# Tuning a nanobody against a nucleotidyl transferase domain protein

The target, a polymerase nucleotidyl transferase domain-containing protein from Campylobacterota: MPDKNQILSTLRAYKEEYGNRYGIEEIGIFGSYARGDAKEDSDVDIFLKLRHSNLFLLSRIRIELEELLGIHTDLVQLRERMNQSLKKHIEQEAISA

The starting binder, a nanobody (VHH): QVQLQESGGGLVQPGGSLRLSCAASGSNFIILRMGWYRQVPGKERELVATIDIGGYPNFADSARGRFTISRGNAKNTVYLQMNNLKPEDTAVYYCWSAFSGGGLRDTWGQGTQVTVSS

Computed backbone of the complex, before any changes:
Amino acid sequence: MPDKNQILSTLRAYKEEYGNRYGIEEIGIFGSYARGDAKEDSDVDIFLKLRHSNLFLLSRIRIELEELLGIHTDLVQLRERMNQSLKKHIEQEAISA
Amino acid sequence: QVQLQESGGGLVQPGGSLRLSCAASGSNFIILRMGWYRQVPGKERELVATIDIGGYPNFADSARGRFTISRGNAKNTVYLQMNNLKPEDTAVYYCWSAFSGGGLRDTWGQGTQVTVSS
Repeated sequence: MPDKNQILSTLRAYKEEYGNRYGIEEIGIFGSYARGDAKEDSDVDIFLKLRHSNLFLLSRIRIELEELLGIHTDLVQLRERMNQSLKKHIEQEAISA
Repeated sequence: QVQLQESGGGLVQPGGSLRLSCAASGSNFIILRMGWYRQVPGKERELVATIDIGGYPNFADSARGRFTISRGNAKNTVYLQMNNLKPEDTAVYYCWSAFSGGGLRDTWGQGTQVTVSS
């Protein structure tokens, strides 16, 4: 099970290498790994901000991050128009890479 | 730190084929991209091919159509299959990798000689 710092370092390198190609403005973690209470079977909850999004790109990023991290990964795009309770919850826990 | 070990170079006749291999080793690293460059004495290293974590290749014009690049079952290994080799492909081939090791970093292998001659 990778720790929080290894996850953040990997997300940082991913953004540096692929961020311009994919239009990644921000990427980070929330949820149990951000809080420090993740368990062996916990998913890694990742948020990102994209300049331009589509379902193919989101799916591709999720698959690539799962491969890099070796852990099941949930990916949430932060948008202006989304469920505001969810957005607030994510932003309260968010740790940017 | 990441170390790259190439193999598979050698002497081949024009029209022949070679398969280069490169394996990454070390501690606390994650490979983000791997590939191959080549260098003829007196010239700068030039791109041959790279492959990203999603399996998407990028080729120099001189390699496109004749070479293929693939990742091994272990994500730390890359192969370059070179077909229909020409004398102008003669060079030292260097494995290259971009990786996460406390930030984005890169490294080079020691190089392997490929010679295409009658």

The site is helical. One stretch of the target supplies Q6, S9, T10, R12, A13, Y14, E16, E17, Y18 and R21, and another supplies R60, E64, E67 and L68.

All structures and binding changes here are computed, not measured. Each variant is compared with the parent sequence, the best design up to that point. Residues are numbered sequentially along each chain, without an antibody numbering scheme.

## 1. What does I53V do in CDR2?

I53V removes one carbon from a branched side chain. The starting binder has no reliable modelled position on the target, so I53 has no contacts to describe.

The predicted effect is positive, and this becomes the parent sequence. V53 nestles against the target's Y18, E64, E67 and L68, and its backbone hydrogen-bonds to Y18. Valine may simply fit this space better.

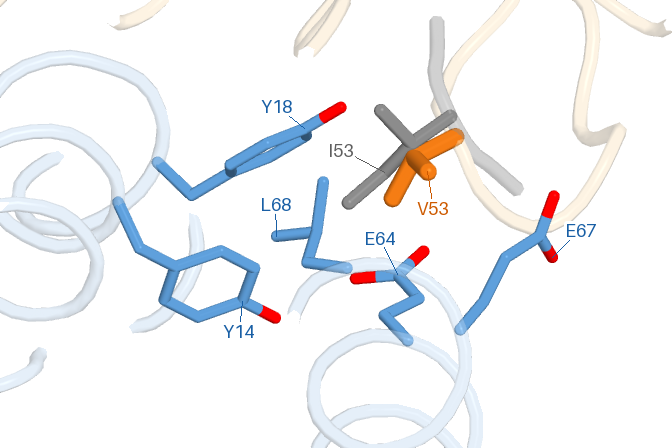
I53V beside target Y14, Y18, E64, E67 and L68, with the old side chain gray, the new one orange and target residues blue. Only one of the repeated predictions is pictured each time, with dashes for its possible hydrogen bonds; the text counts only contacts that most of the models share.

## 2. Does D106E matter in CDR3?

D106E lengthens an acidic residue that has no lasting contact with the target.

The predicted effect is neutral, so the parent sequence stays. The binder sits differently, but E106 finds no partner either.

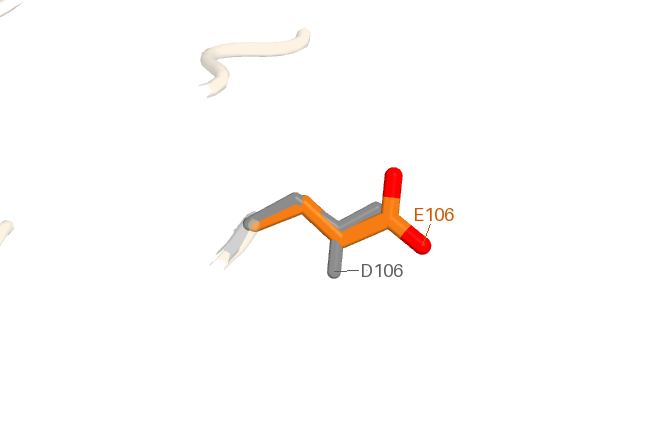
D106E, with the old binder overlaid on the new pose and no target residue near enough to draw.

## 3. How does CDR1 take N28F, F29L and I30V?

Of these neighboring residues, only I30 steadily touches the target, at L68.

Together the changes have a positive predicted effect and are carried forward. F28 rests on the target's Q6, V30 still meets L68, and L29 stays uninvolved. Elsewhere, binder L32 gains contact with target Y18, while binder S100 and G102 hydrogen-bond to target S9. The loop may seat the whole binder better, though no single change can be credited.

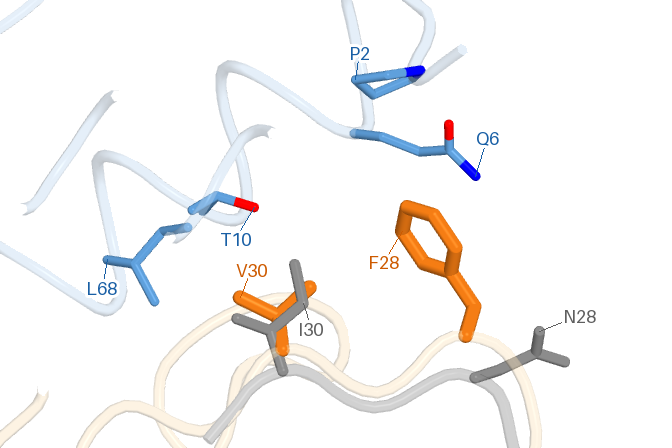
I30V and N28F with target P2, Q6, T10 and L68.

## 4. What follows from F28T, Y56S and L104S?

Each CDR trades a large side chain for a small polar one. F28 lies against the target's Q6 and Y56 against R60. L104 covers target A13, E16 and E17, with a backbone hydrogen bond to E16.

The predicted effect is strongly negative, leaving no dependable binding position. Losing so much contact surface at once is the likely cause.

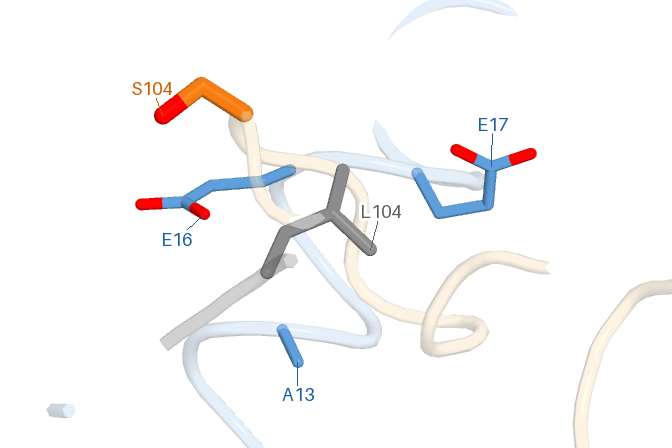
L104S, overlaid on the parent sequence's pose, with target A13, E16 and E17.

## 5. What happens with R33F?

R33, in CDR1, leans on the target's E17 and Y18 and forms a salt bridge with E17. It also sits near the like charge of target R21.

This change has a large negative predicted effect, and the model cannot place the binder reliably. Phenylalanine removes any repulsion from R21, but the lost salt bridge and arginine's flexible reach probably matter more.

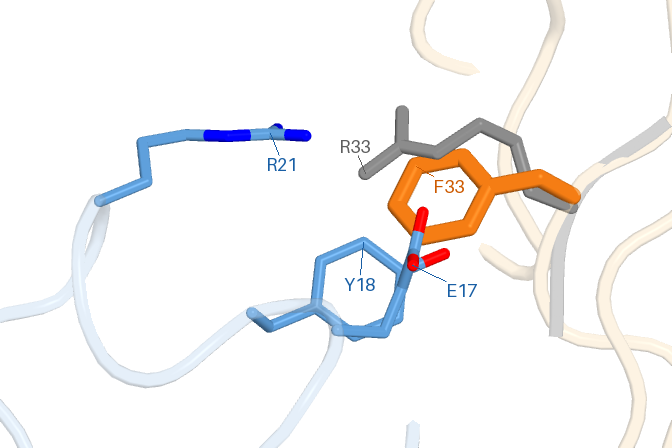
R33F, overlaid on the parent sequence's pose, with target E17, Y18 and R21.

## 6. Where do Y56D and G103N lead?

Y56, in CDR2, lies along the target's R60. G103, in CDR3, hydrogen-bonds to target S9 through its backbone.

The pair's predicted effect is strongly negative. D56 does form a salt bridge with R60, but N103 loses S9. Binder L32 also slips off target Y14 and Y18, and binder R33 off Y18. The new charge pair apparently cannot offset these losses, which either change could cause.

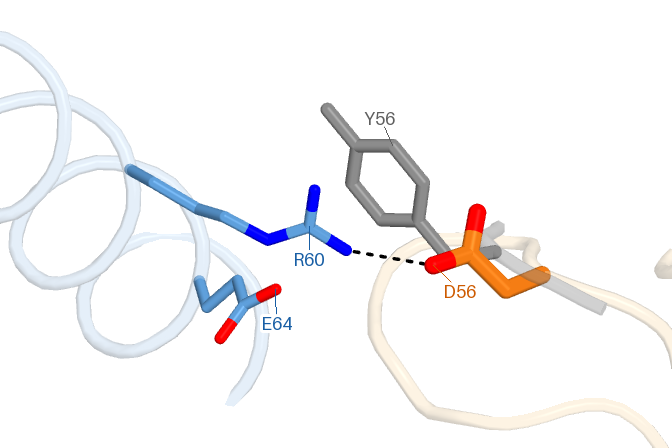
Y56D with target R60 and E64.

## 7. What comes of G54Y?

G54Y puts an aromatic ring in CDR2, where glycine only grazes the target's E64.

The predicted effect is sharply negative, with no trustworthy placement. The ring may crowd the interface, or the loop may need a backbone shape that glycine adopts most easily.

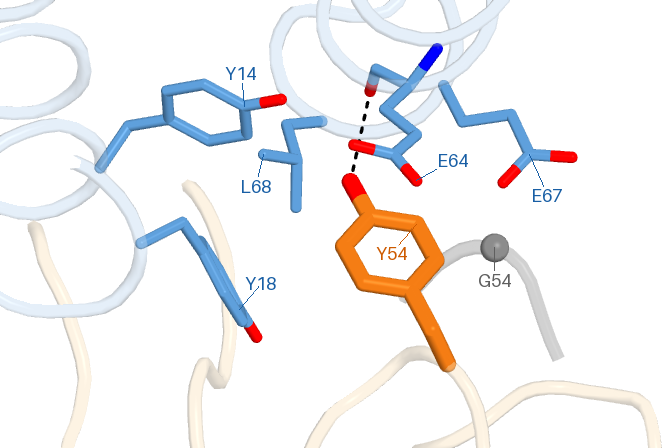
G54Y with target Y14, Y18, E64, E67 and L68.

## 8. How does L32D fare?

L32, in CDR1, sits among the target's A13, Y14, E17, Y18 and L68, and its backbone hydrogen-bonds to Y18.

Here the predicted effect is strongly negative, and the binder has no settled position. Aspartate brings a charge into a largely nonpolar patch and close to the acidic E17, both probably costly.

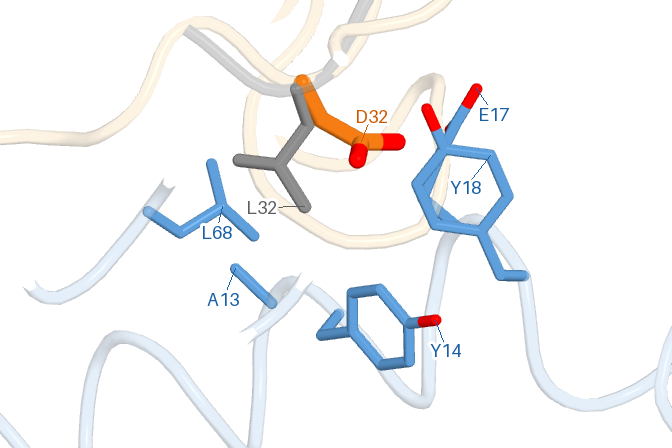
L32D, overlaid on the parent sequence's pose, with target A13, Y14, E17, Y18 and L68.

## 9. What does D106E do on this parent sequence?

D106E returns, now alongside the CDR1 changes from variant 3. Binder D106 still has no regular target partner.

This time the predicted effect is positive, and the change is kept. E106 remains out of contact, while binder R33 stops nestling against target E17 and Y18 but keeps its salt bridge. The contacts do not explain the gain, though the contrast with variant 2 suggests that sequence context matters.

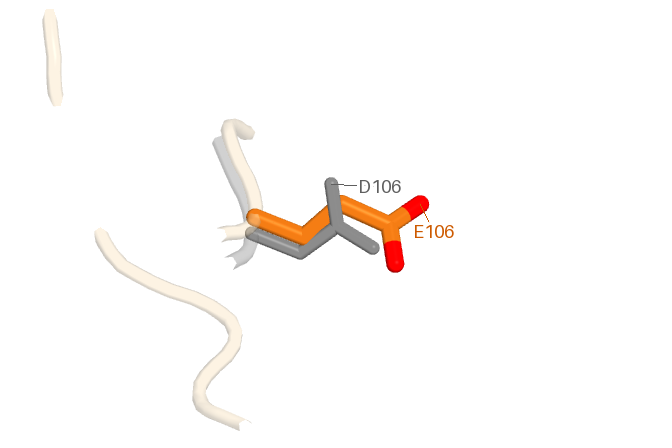
D106E, with no target residue near enough to draw.

## 10. Does G55D make a difference?

G55D adds an acidic side chain at a CDR2 position with no steady hold on the target.

The predicted effect is neutral, and the parent sequence stands. D55 makes no lasting contact either, which may be why it is tolerated.

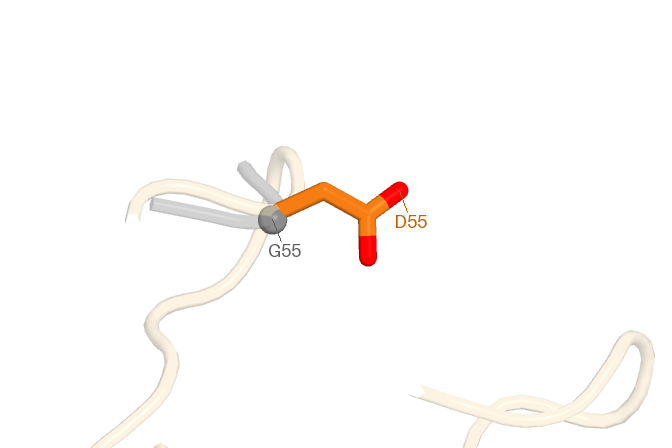
G55D, with no target residue in range.

## 11. What about G54N with Y56W?

Both changes enlarge CDR2 residues. G54 just brushes the target's E64, and Y56 rests on R60.

The predicted effect is heavily negative, and no reliable complex emerges. As with G54Y, replacing glycine may be the problem, but the bulkier tryptophan could also contribute.

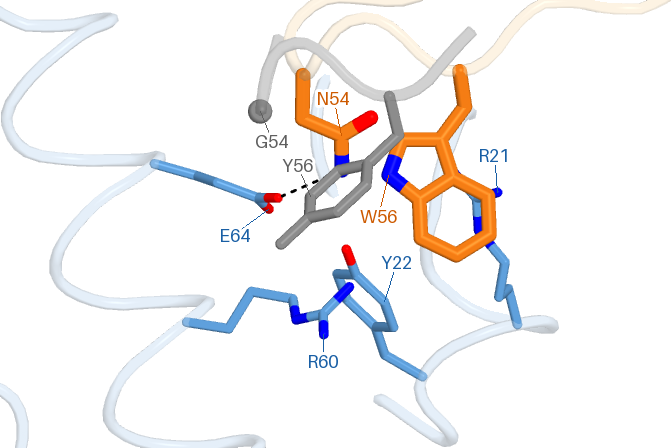
G54N and Y56W with target R21, Y22, R60 and E64.

## 12. How do G55D and P57T combine?

This variant pairs G55D with the replacement of a CDR2 proline. Neither original residue consistently touches the target.

The predicted effect is positive, and both changes join the parent sequence. D55 and T57 stay out of contact, but their neighbors shift: binder D52 hydrogen-bonds to target Y18, and the G54 backbone to target E67. Binder V53 gives up its hydrogen bond to Y18, and binder L32 leaves target Y14.

Since G55D alone is neutral, the gain points to P57T or the combination. Removing proline may let the loop settle differently.

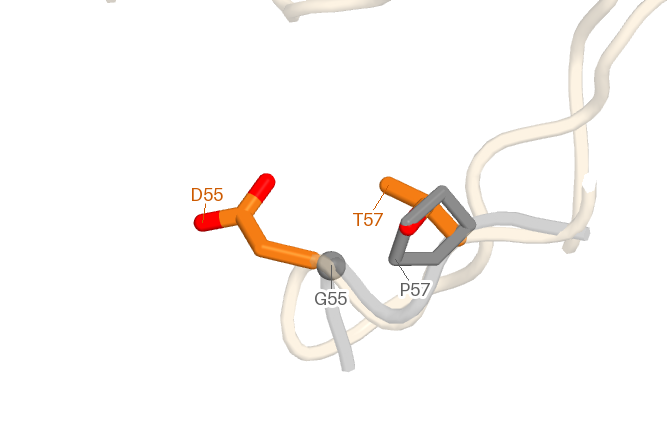
G55D and P57T, with no target residue near enough to draw.

## 13. What does L104A do in CDR3?

L104A shortens the side chain that spans the target's A13, E16 and E17.

The predicted effect is negative. A104 keeps A13 and the backbone hydrogen bond to E16, but no longer lies against either glutamate. Binder R33 gains contacts with target E17 and Y18, while binder D52 loses its bond to Y18. Leucine's reach along the helix seems to count.

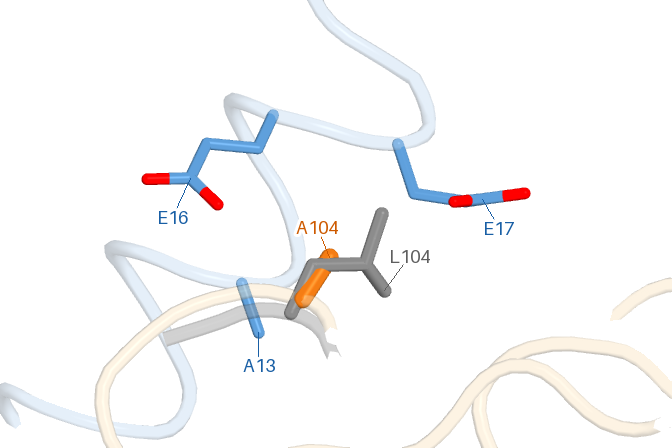
L104A with target A13, E16 and E17.

## 14. How does Y56E play out?

Binder Y56 now both rests on the target's R60 and hydrogen-bonds to it. Y56E replaces the ring with a negative charge.

The change has a negative predicted effect, although E56 forms salt bridges with target R21 and R60. Binder L32 regains target Y14 and V53 its bond to Y18, but the D52 and G54 hydrogen bonds gained in variant 12 disappear. As with Y56D, charge pairing seems a poor substitute for tyrosine's fit.

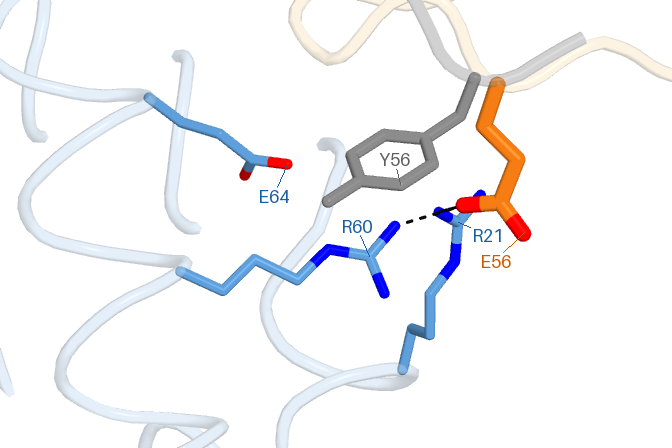
Y56E with target R21, R60 and E64.

## 15. What do I31K, R33H and G103K bring?

In CDR1, I31 skims the target's L68 and R33 pairs with E17. In CDR3, the G103 backbone bonds to target S9.

The predicted effect is strongly negative, with no credible docking position. Histidine is short and mostly uncharged, so it probably cannot keep the salt bridge, and lysine may crowd position 103. The individual costs cannot be separated.

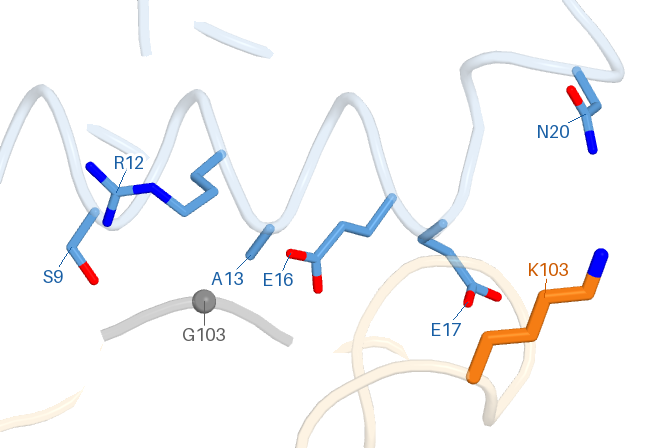
G103K, overlaid on the parent sequence's pose, with target S9, R12, A13, E16, E17 and N20.

## 16. What happens with V53I?

V53I restores the original CDR2 residue. Valine currently touches the target's Y18, E64, E67 and L68.

For one added carbon, the predicted effect is strikingly large and negative. I53 loses E67, and the hydrogen bonds from binder D52 to target Y18 and binder G54 to target E67 vanish. Like variant 1, this suggests a tight space that suits valine.

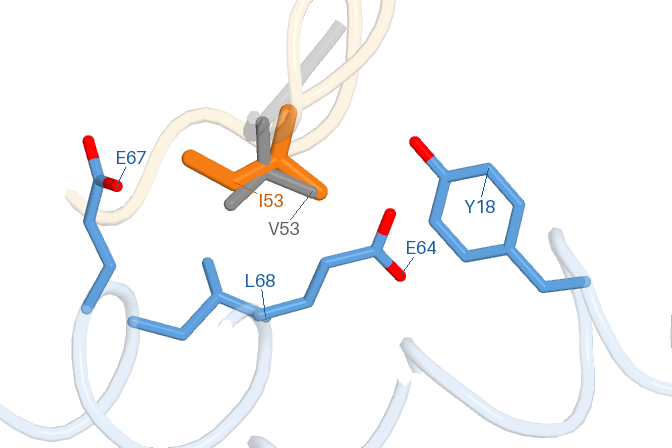
V53I with target Y18, E64, E67 and L68.

## 17. Where do L32Y and R33K take the design?

Binder L32 contacts the target's A13, E17, Y18 and L68, while R33 makes the salt bridge to E17. These changes enlarge the first and keep the charge of the second.

The predicted effect is strongly negative, and the binder's placement becomes uncertain. Tyrosine may be too large, or lysine may not reproduce arginine's geometry.

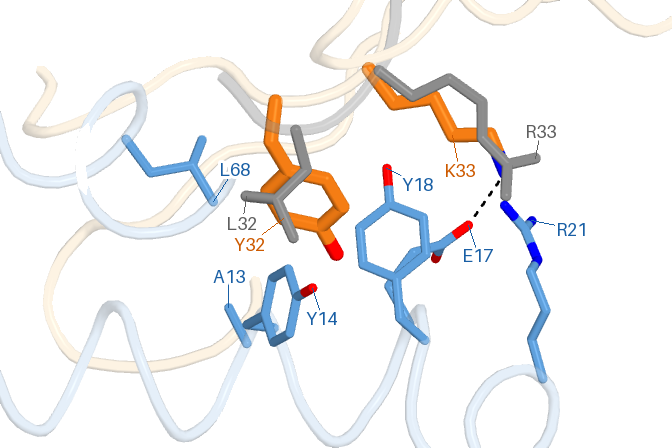
L32Y and R33K with target A13, Y14, E17, Y18, R21 and L68.

## 18. What results from L32G and G103L?

One change strips the CDR1 side chain from the patch around the target's Y18 and L68. The other adds a side chain where the CDR3 backbone bonds to target S9.

Their predicted effect is strongly negative, with no convincing position on the target. Glycine probably leaves a gap at 32, and leucine may obstruct the close approach at 103.

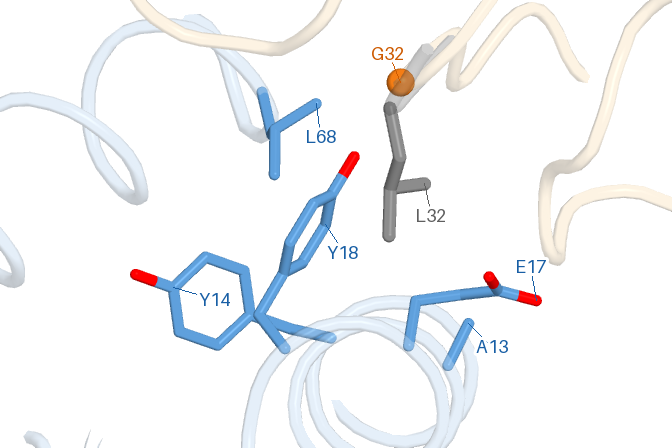
L32G with target A13, Y14, E17, Y18 and L68.

## What this target wants

The best design is variant 12: QVQLQESGGGLVQPGGSLRLSCAASGSFLVILRMGWYRQVPGKERELVATIDVGDYTNFADSARGRFTISRGNAKNTVYLQMNNLKPEDTAVYYCWSAFSGGGLRETWGQGTQVTVSS

It carries N28F, F29L, I30V, I53V, G55D, P57T and D106E. Its predicted binding is far better than the starting binder's, and its interface is modelled with confidence.

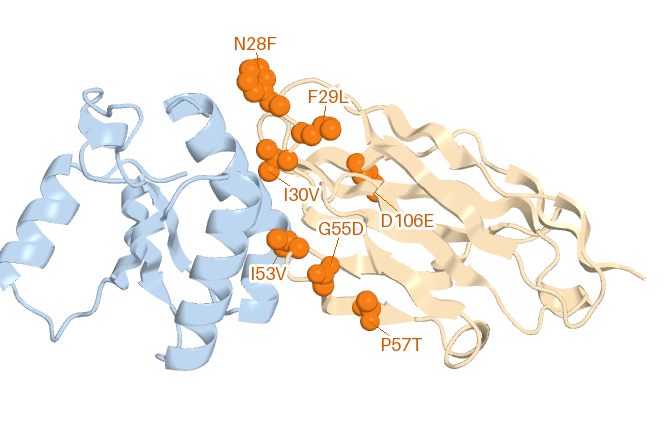
The final complex, with the target pale blue, the binder pale orange and side chains that differ from the start as orange spheres.

The predictions favor closely sized nonpolar side chains around the target's Y18 and L68: leucine at binder position 32 and valine at 53. Binder V30 adds contact with target L68 and F28 with Q6, while L104 does better than alanine along target A13, E16 and E17.

Among polar contacts, they favor binder R33 paired with target E17, and binder Y56 against target R60. Binder D52 bonds to target Y18 despite the nearby charge of E17. Target E67 meets both the binder's G54 backbone and framework R71, and binder S100, G102 and G103 hold target S9, with S100 also reaching T10.

The predictions discourage charge at binder position 32, extra bulk at 53, acids at 56 and replacing R33. Glycine looks safest at 54 and 103, although 103 is only ever changed alongside other positions. Positions off the interface, such as 57 and 106, remain worth exploring, since their predicted benefit may depend on the surrounding sequence.